Mutating an antibody Fv against a bacterial DUF2007 domain-containing protein

Target, a bacterial DUF2007 domain-containing protein or one domain of it (residues unprefixed): MSSSEKMVEVYRASGEMQARVIQGLLESYGIPCLLKSDAASSVHAFTVDGMGEVRVMVWESMLDEAEKLIQGKDNG

Starting Fv (heavy chain H: and light chain L:, each numbered sequentially): VH: QVQLQESGAEVMKPGASVKISCKATGYSFTSYRTEWVKQRPGHGLEWIGEIAEILGITYYNEKFKGKATFTADTSSNTAYMQLSSLTSEDSAVYYCARVERTDTYWGQGTTLTVSS VL: DIELTQSPATLSVTPGDSVSLSCRASQSISSIHHWYQQKSHESPRLLIKYMNQLASGIPSRFSGSGSGTDFTLSINSVETEDFGMYFCQQGTFFTKTFGGGTKLEIK

A model of the two together, with the target as the first chain:
Amino acid sequence: MSSSEKMVEVYRASGEMQARVIQGLLESYGIPCLLKSDAASSVHAFTVDGMGEVRVMVWESMLDEAEKLIQGKDNG
Amino acid sequence: QVQLQESGAEVMKPGASVKISCKATGYSFTSYRTEWVKQRPGHGLEWIGEIAEILGITYYNEKFKGKATFTADTSSNTAYMQLSSLTSEDSAVYYCARVERTDTYWGQGTTLTVSS
Amino acid sequence: DIELTQSPATLSVTPGDSVSLSCRASQSISSIHHWYQQKSHESPRLLIKYMNQLASGIPSRFSGSGSGTDFTLSINSVETEDFGMYFCQQGTFFTKTFGGGTKLEIK
Repeated sequence: MSSSEKMVEVYRASGEMQARVIQGLLESYGIPCLLKSDAASSVHAFTVDGMGEVRVMVWESMLDEAEKLIQGKDNG
Repeated sequence: QVQLQESGAEVMKPGASVKISCKATGYSFTSYRTEWVKQRPGHGLEWIGEIAEILGITYYNEKFKGKATFTADTSSNTAYMQLSSLTSEDSAVYYCARVERTDTYWGQGTTLTVSS
Repeated sequence: DIELTQSPATLSVTPGDSVSLSCRASQSISSIHHWYQQKSHESPRLLIKYMNQLASGIPSRFSGSGSGTDFTLSINSVETEDFGMYFCQQGTFFTKTFGGGTKLEIK
């Protein structure tokens, strides 16, 4: 049985602006990430609350590091 | 396109505290991350830490924990760094830098002089 | 702690020369390696991001290479506006570190 590393959600941002800030933070410390919108539920361009959420995805092997960065690691 | 304006030069006495501001202006302001850097003659550049203002997340270089404190006012696009318990070792130029998309922009620097 | 050691400390050249500046990390680092230029009485300016990508507005005579522990900034045919300080930076492991700098000066 072969397996490949999958991406998992580390954070669910309330909009694209917040998602890009989180992406920039993670990438500046060497954690690749992918932003996924709730595109499966909408094919239209309009954005409503709850429909504008953006999932920040990282490799499963980097999830622990990514969580520490997002939580402000130094405070615990 | 993005411009960073730091507060003006400061002359302070040992033991005091100072708050340096970094105001961002520019059209495509979509990043809310500010880094702070110290430069003393002969000592090069030292990374103090960063704040992701919209997330309320801060990171400090261990050397500056207890010395530097970052805050921000997102409504005015201004980040702040407070330096406490000043000594002569704190005399330096302090830069803010902001990440905009994939590029980094620097303020003009704030000269801090701590003299008895 | 990752230390970045830049060499040489000072490099004296004539305009038109091609030069290479070295940055060595105390341990292997990821692609989070950047180069900055700082001219006298100016703030730093990003030159090369992520080891080898030219930053916006930077002339193509600048290039970056290297990986792991050894990184190089190359300037092909130095121009008079290139004299100043050059710093490398890394951002691995929840902290960011600058090298001590290389001064590029006119001979």

All structures and binding outcomes here are computed predictions, and none has been measured in an assay.

Round 1. H:p.Ile57Arg (CDR-H2), H:p.Arg101Pro (CDR-H3), L:p.Phe93Lys and L:p.Lys96Arg (both CDR-L3) enter together. The starting Fv has no reliable pose, so the old contacts are unknown. Carrying these mutations, the binder is predicted to bind far better and becomes the baseline. H:Arg57 hydrogen-bonds to the Ile70 and Gln71 backbone, and L:Arg96 to Ser28 while packing against Tyr29. L:Lys93 only grazes Tyr29, and H:Pro101 makes no lasting contact. The arginines plausibly anchor the pose, though neither is tested alone.

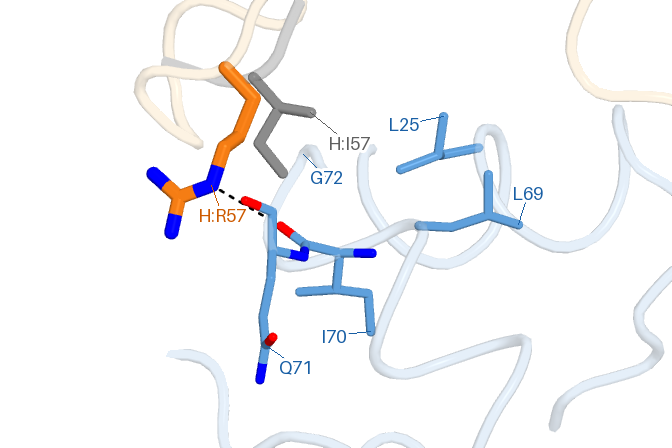
H:p.Ile57Arg near target Leu25 and Leu69 to Gly72, with the old side chain gray, the new one orange and target residues blue. In every panel, a dashed line is a polar contact in that particular model; the discussion ignores those that don't recur across predictions.

Round 2. L:p.Ile32Val (CDR-L1) shortens a residue resting on Gly30, and L:p.Thr92Ser (CDR-L3) trims one that brushes Tyr29. With this pair, the binder is predicted to hold the target more tightly, and both are kept. L:Val32 skims Glu27 through Gly30, while L:Ser92 still brushes Tyr29. Smaller side chains may ease the fit, but the contacts offer no clear explanation.

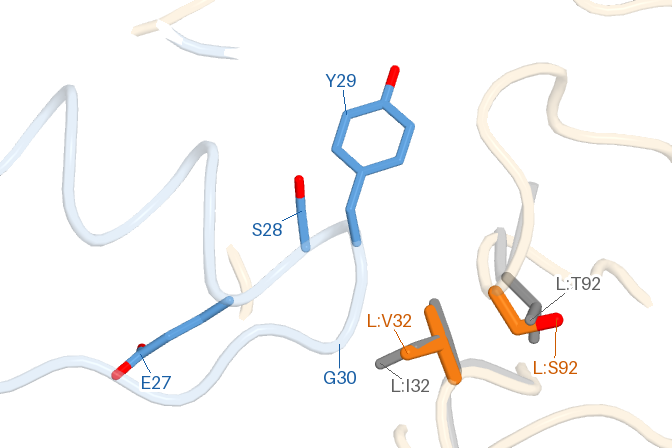
L:p.Ile32Val and L:p.Thr92Ser beside target Glu27 to Gly30.

Round 3. L:p.Lys93Leu replaces a lysine in faint contact with Tyr29. Predicted binding strength for this variant seems lower than for the baseline, which stays. L:Leu93 packs against Glu65, and neighboring L:Phe94 loses Tyr29 and Asn75. A nonpolar side chain may suit the acidic Glu65 less well than a positive one.

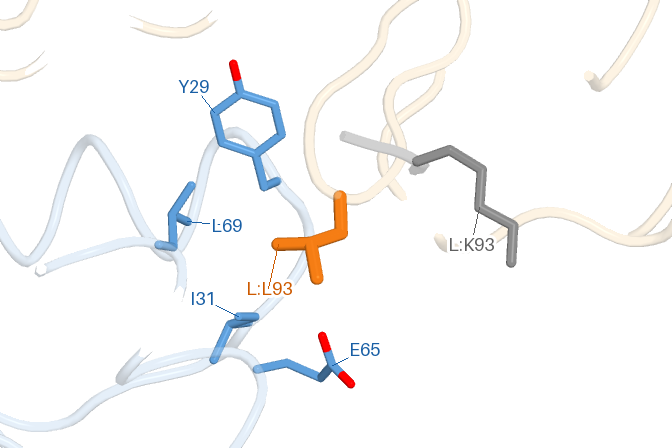
L:p.Lys93Leu with target Tyr29, Ile31, Glu65 and Leu69.

Round 4. H:p.Arg33Leu (CDR-H1) comes with H:p.Thr58Ile (CDR-H2). The arginine packs against Val21 and Leu25 and hydrogen-bonds to Ser28 and the Gly24 backbone, while the threonine grazes Gly72. Set against the baseline, the variant shows inferior computed binding and is dropped. H:Leu33 keeps only Leu25, and H:Ile58 brushes Asn75. Leucine cannot supply arginine's hydrogen bonds, a likely cost, although the second mutation may contribute.

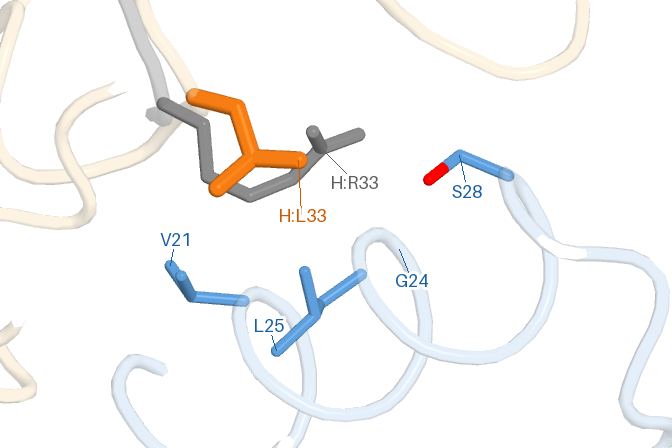
H:p.Arg33Leu with target Val21, Gly24, Leu25 and Ser28.

Round 5. L:p.Phe94Asn changes a CDR-L3 ring lying against Tyr29, Leu69 and Asn75. Carrying it, the binder is predicted to bind far worse than the baseline, and it is discarded. No reliable pose remains. A small polar amide probably cannot cover the hydrophobic surface of Tyr29 and Leu69.

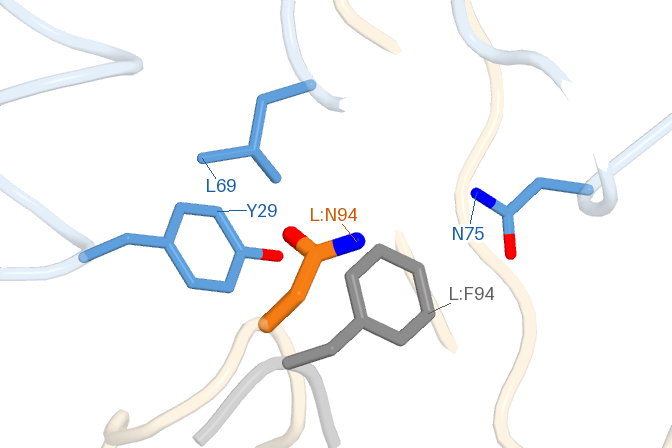
L:p.Phe94Asn laid onto the earlier design's pose, with target Tyr29, Leu69 and Asn75.

Round 6. L:p.Val32Tyr enlarges the residue skimming Glu27 through Gly30. With this mutation, the modelled binder holds the target much more loosely, so valine stays. L:Tyr32 packs against Ser28, and H:Pro101 now meets Gly24. The ring may be too bulky to sit here without disturbing the fit.

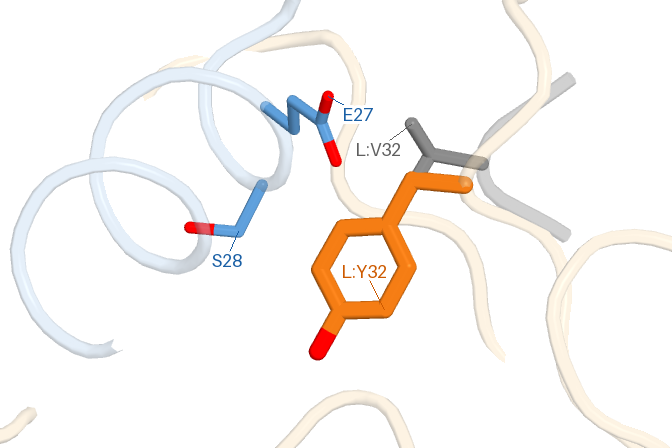
L:p.Val32Tyr with target Glu27 and Ser28, the old binder laid onto the new pose.

Round 7. H:p.Arg57Tyr replaces the arginine that hydrogen-bonds to the Ile70 and Gln71 backbone. Expected binding strength seems lower than for the baseline, and the mutation is left behind. H:Tyr57 lies against Leu25 and Gly72, while H:Tyr59 loses its Leu25 packing and its bond to the Leu69 backbone. Arginine suits the free carbonyls at a helix end, and in this background the ring apparently fails to compensate.

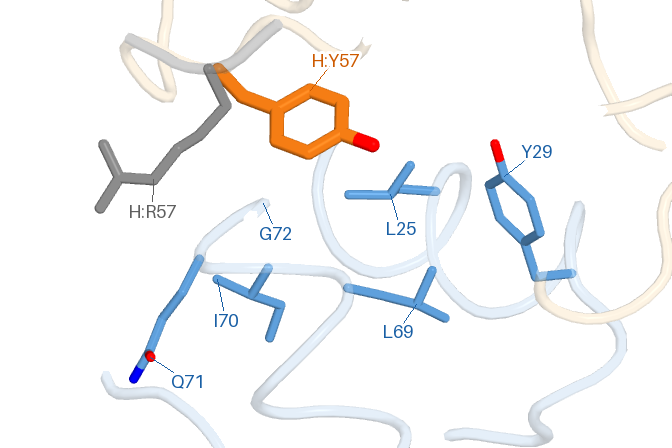
H:p.Arg57Tyr with target Leu25, Tyr29 and Leu69 to Gly72.

Round 8. H:p.Ala52Leu lengthens a CDR-H2 residue that just reaches Val21. Compared with the baseline, the variant has superior predicted binding and takes its place. H:Leu52 packs against Val21 and Leu25, H:Tyr32 gains Met17, and H:Tyr59 bonds to the Ile70 backbone, though H:Arg33 gives up Val21 and Gly24. Leucine likely fills a hydrophobic gap that alanine leaves along this helix face.

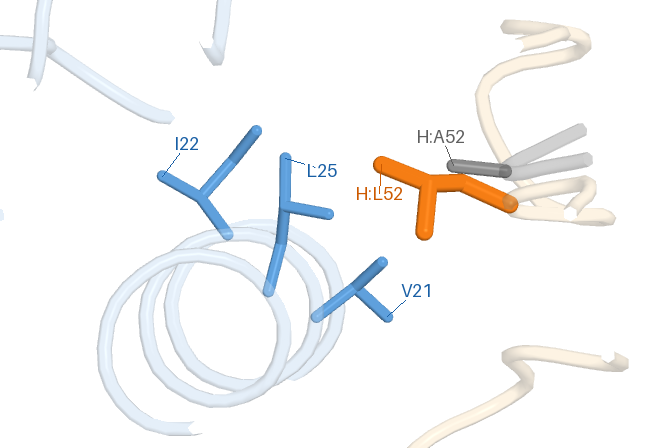
H:p.Ala52Leu with target Val21, Ile22 and Leu25.

Round 9. H:p.Leu52Ile reshapes the residue covering Val21 and Leu25, and L:p.Arg96Lys replaces one hydrogen-bonded to Ser28 and Tyr29. Carrying both, the binder is predicted to bind far worse, and neither is kept. H:Ile52 reaches only Leu25, and L:Lys96 touches Tyr29 without those bonds. Isoleucine branches earlier and lysine lacks arginine's broad array of donors, so either conservative swap could be responsible.

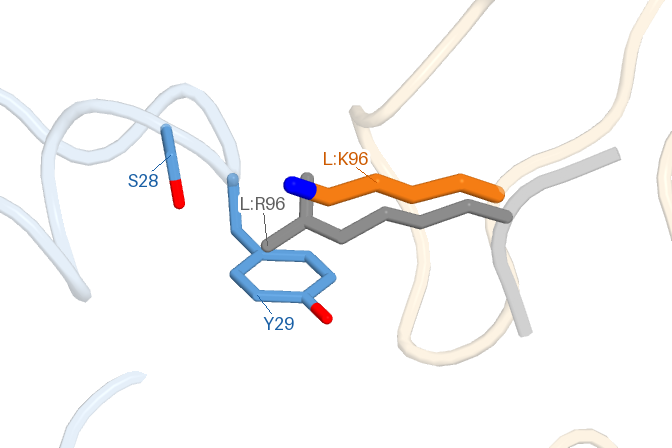
L:p.Arg96Lys with target Ser28 and Tyr29.

Round 10. H:p.Tyr32Leu (CDR-H1), H:p.Leu52Ile, H:p.Tyr59Thr (CDR-H2) and L:p.Ser92Ile are combined. H:Tyr32 covers Met17 and Val21, and H:Leu52 covers Val21 and Leu25. H:Tyr59 packs against Leu25 and Gly72 and bonds to the Ile70 backbone, while L:Ser92 grazes Tyr29 and Glu65. For this set, the prediction is much looser binding, so the baseline stands. H:Leu32 makes no lasting contact, H:Ile52 keeps only Leu25, and H:Thr59 and L:Ile92 merely brush Gly72 and Tyr29, respectively. Thinner packing at several sites probably adds up.

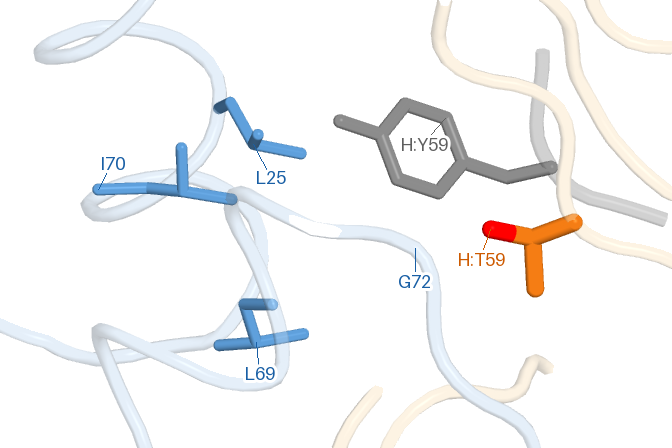
H:p.Tyr59Thr with target Leu25, Leu69, Ile70 and Gly72.

Round 11. H:p.Leu52Glu and H:p.Leu55Phe change two CDR-H2 leucines, the first against Val21 and Leu25, the second against Gln18 and Ile22. Computed binding strength seems far lower than for the baseline, and the pair is dropped. H:Glu52 keeps only Val21, and H:Phe55 only Gln18. Placing a charge on a hydrophobic face is probably costly, but the ring's loss of Ile22 may matter too.

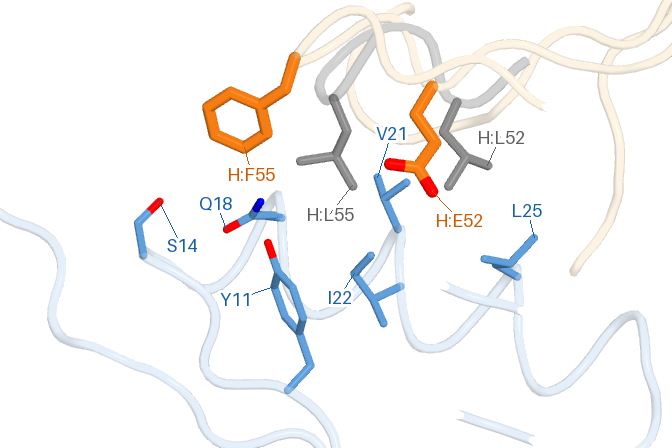
H:p.Leu52Glu and H:p.Leu55Phe with target Tyr11, Ser14, Gln18, Val21, Ile22 and Leu25.

Round 12. H:p.Ser31Leu (CDR-H1) enlarges a residue grazing Val21, and L:p.Tyr50Trp (CDR-L2) replaces one bonded to the Glu27 backbone. Against the baseline, predicted binding is far inferior, and neither is retained. H:Leu31 packs against Met17 and Val21, but H:Tyr32 and H:Ile54 lose Met17, and H:Leu55 loses Gln18. L:Trp50 rests on Ser28 without the Glu27 bond. The added bulk seems to displace existing contacts.

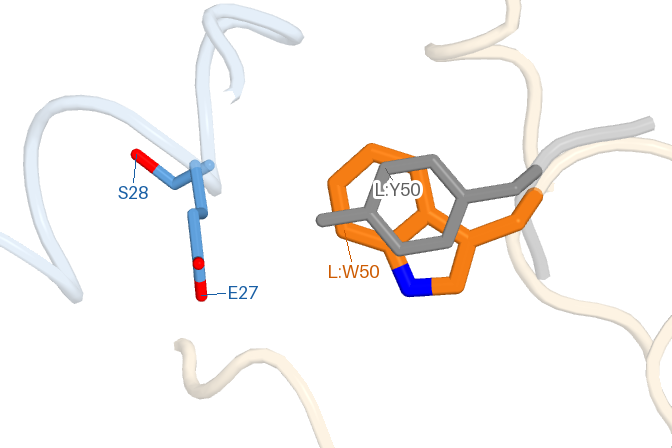
L:p.Tyr50Trp with target Glu27 and Ser28.

Round 13. L:p.Phe94Arg changes a residue that now packs against Leu69 and Asp74 and bonds through its backbone to Tyr29. Carrying it, the binder is expected to bind worse, so phenylalanine stays. L:Arg94 keeps the backbone bond, adds another to Tyr29 and packs against Tyr29 and Leu69, yet H:Tyr59 loses Leu25, Ile70 and Gly72. Arginine's long chain may partly stand in for the ring, as asparagine cannot, while unsettling the nearby heavy chain.

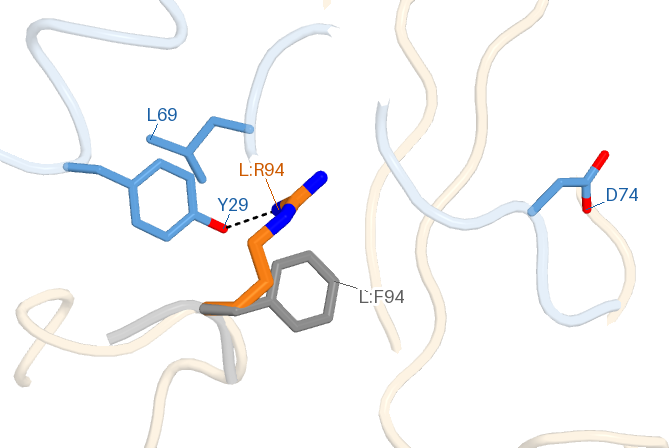
L:p.Phe94Arg with target Tyr29, Leu69 and Asp74.

Round 14. L:p.Tyr50Phe removes the hydroxyl from the residue bonded to the Glu27 backbone, and L:p.Arg96Tyr replaces the partner of Ser28 and Tyr29. With these mutations, modelled binding is much looser, and the baseline remains. L:Phe50 only skims Glu27 and Gly30. L:Tyr96 still bonds to Ser28 but merely packs against Tyr29. Each site loses a hydrogen bond, and either loss could contribute.

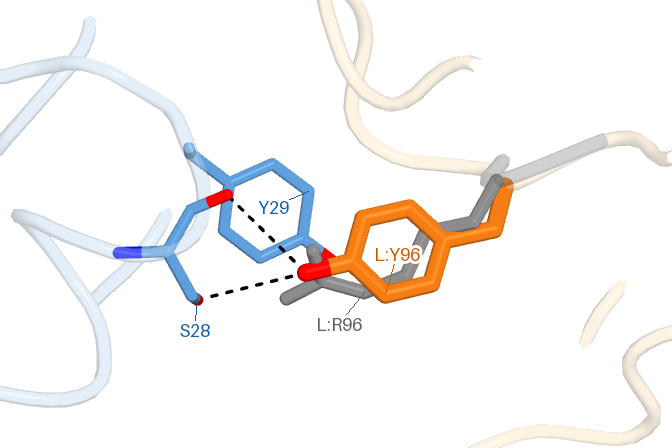
L:p.Arg96Tyr with target Ser28 and Tyr29.

Round 15. H:p.Leu55Lys, H:p.Arg57His, H:p.Tyr59Phe and L:p.Arg96Leu arrive together. The leucine covers Gln18 and Ile22, both H:Arg57 and H:Tyr59 bond to the Ile70 backbone, and L:Arg96 bonds to Ser28 and Tyr29. Predicted binding strength seems far lower than for the baseline, and all are discarded. The variant has no dependable pose, so no contacts can be read. Removing donors while adding charge near Ile22 may undo several anchors at once.

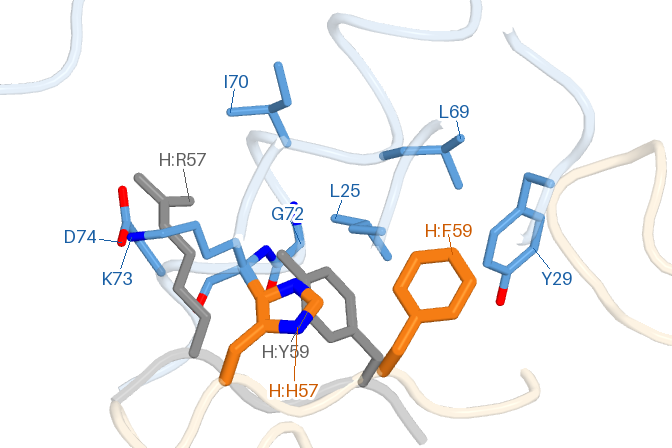
H:p.Tyr59Phe and H:p.Arg57His with target Leu25, Tyr29, Leu69, Ile70 and Gly72 to Asp74.

Round 16. H:p.Tyr32Leu and H:p.Tyr59Arg alter the rings against Met17 and Val21 and against Leu25 and Gly72. They come with L:p.Phe94Tyr and L:p.Arg96Met, at two residues bonded to Tyr29. Set against the baseline, the variant shows inferior computed binding and is not kept. The pose shifts: H:Leu32 lies against Val21, Gly24 and Leu25, H:Arg59 brushes Tyr29 and Leu69, and both new light-chain residues lack lasting contacts. Losing the CDR-L3 hold may let the Fv slide.

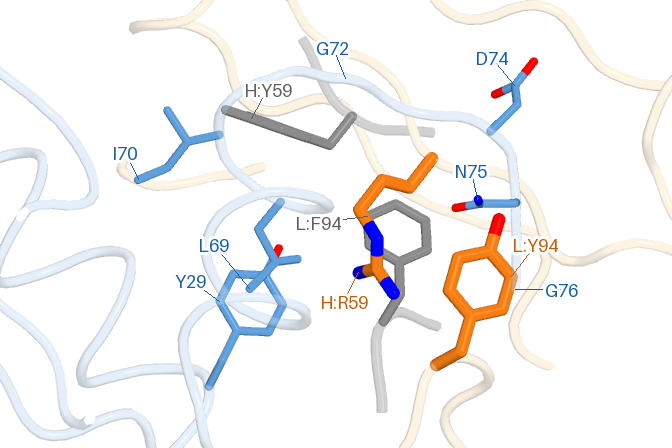
L:p.Phe94Tyr and H:p.Tyr59Arg with target Tyr29, Leu69, Ile70, Gly72 and Asp74 to Gly76.

Round 17. H:p.Leu52Met changes the residue covering Val21 and Leu25, and H:p.Arg57Tyr the one bonded to the Ile70 backbone. Carrying both, the binder is predicted to bind about like the baseline, which is retained. H:Met52 adds Ile22 to its packing, while H:Tyr57 bonds to Tyr11 and touches Lys73. Flexible methionine may offset the tyrosine's cost seen in round 7, or the tyrosine may simply sit better here.

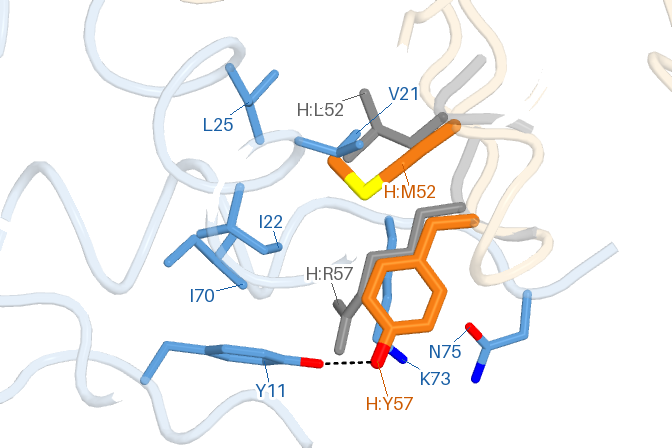
H:p.Leu52Met and H:p.Arg57Tyr with target Tyr11, Val21, Ile22, Leu25, Ile70, Lys73 and Asn75.

Round 18. H:p.Ser31Leu, H:p.Tyr32Val, H:p.Arg57His and L:p.Lys93Tyr are combined. The serine grazes Val21, the tyrosine covers Met17 and Val21, the arginine bonds to the Ile70 backbone, and the lysine brushes Tyr29. For this set, the prediction is much looser binding, and the baseline stands. H:Leu31 makes no lasting contact, H:Val32 keeps only Val21, H:His57 preserves the Ile70 bond, and L:Tyr93 still brushes Tyr29. L:Phe94 and L:Arg96 both lose bonds to Tyr29, which may explain the decline, though no single mutation can be blamed.

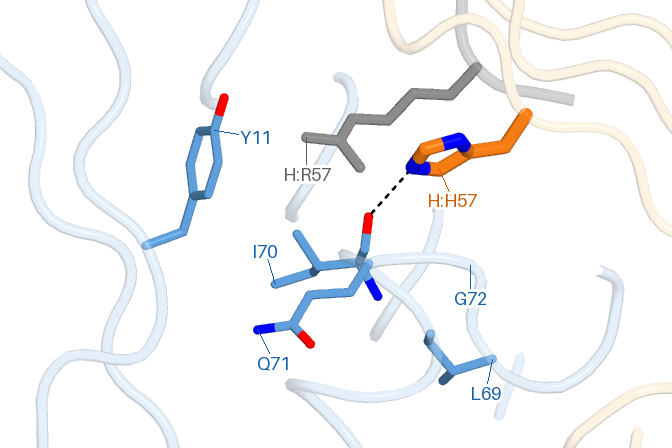
H:p.Arg57His with target Tyr11 and Leu69 to Gly72.

The best design overall comes from round 8 and carries H:p.Ala52Leu, H:p.Ile57Arg, H:p.Arg101Pro, L:p.Ile32Val, L:p.Thr92Ser, L:p.Phe93Lys and L:p.Lys96Arg. It is predicted to bind far better than the starting Fv, with moderate confidence in its interface.

Its sequence is: VH: QVQLQESGAEVMKPGASVKISCKATGYSFTSYRTEWVKQRPGHGLEWIGEILEILGRTYYNEKFKGKATFTADTSSNTAYMQLSSLTSEDSAVYYCARVEPTDTYWGQGTTLTVSS VL: DIELTQSPATLSVTPGDSVSLSCRASQSISSVHHWYQQKSHESPRLLIKYMNQLASGIPSRFSGSGSGTDFTLSINSVETEDFGMYFCQQGSKFTRTFGGGTKLEIK

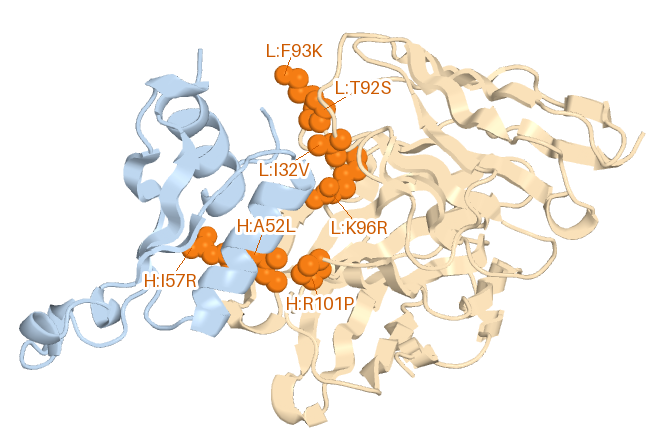
The whole final complex, with the target pale blue, the binder pale orange and side chains that differ from the start as orange spheres.

The predictions favor hydrophobic cover along the target helix from Met17 to Leu25, supplied by H:Tyr32, H:Ile54, H:Leu55 and H:Leu52, with H:Arg33 also reaching Leu25. Leucine at H:52 is the one gain isolated by a single mutation, and methionine looks tolerable alongside H:Tyr57. Around Glu27 to Tyr29, they favor hydrogen-bonding side chains at L:Arg96, L:Tyr50 and H:Glu50, and at the Ile70 backbone they favor H:Arg57 and H:Tyr59. Much of this rests on combined mutations, and H:Glu50 and H:Ile54 are never varied.

Single mutations support phenylalanine at L:94 against Leu69, a compact residue at L:32 and lysine over leucine at L:93. The predictions argue against a small polar residue at L:94 or a bulky ring at L:32 and, less directly, against charge or early branching at H:52 and the removal of donors facing Ser28 and Tyr29.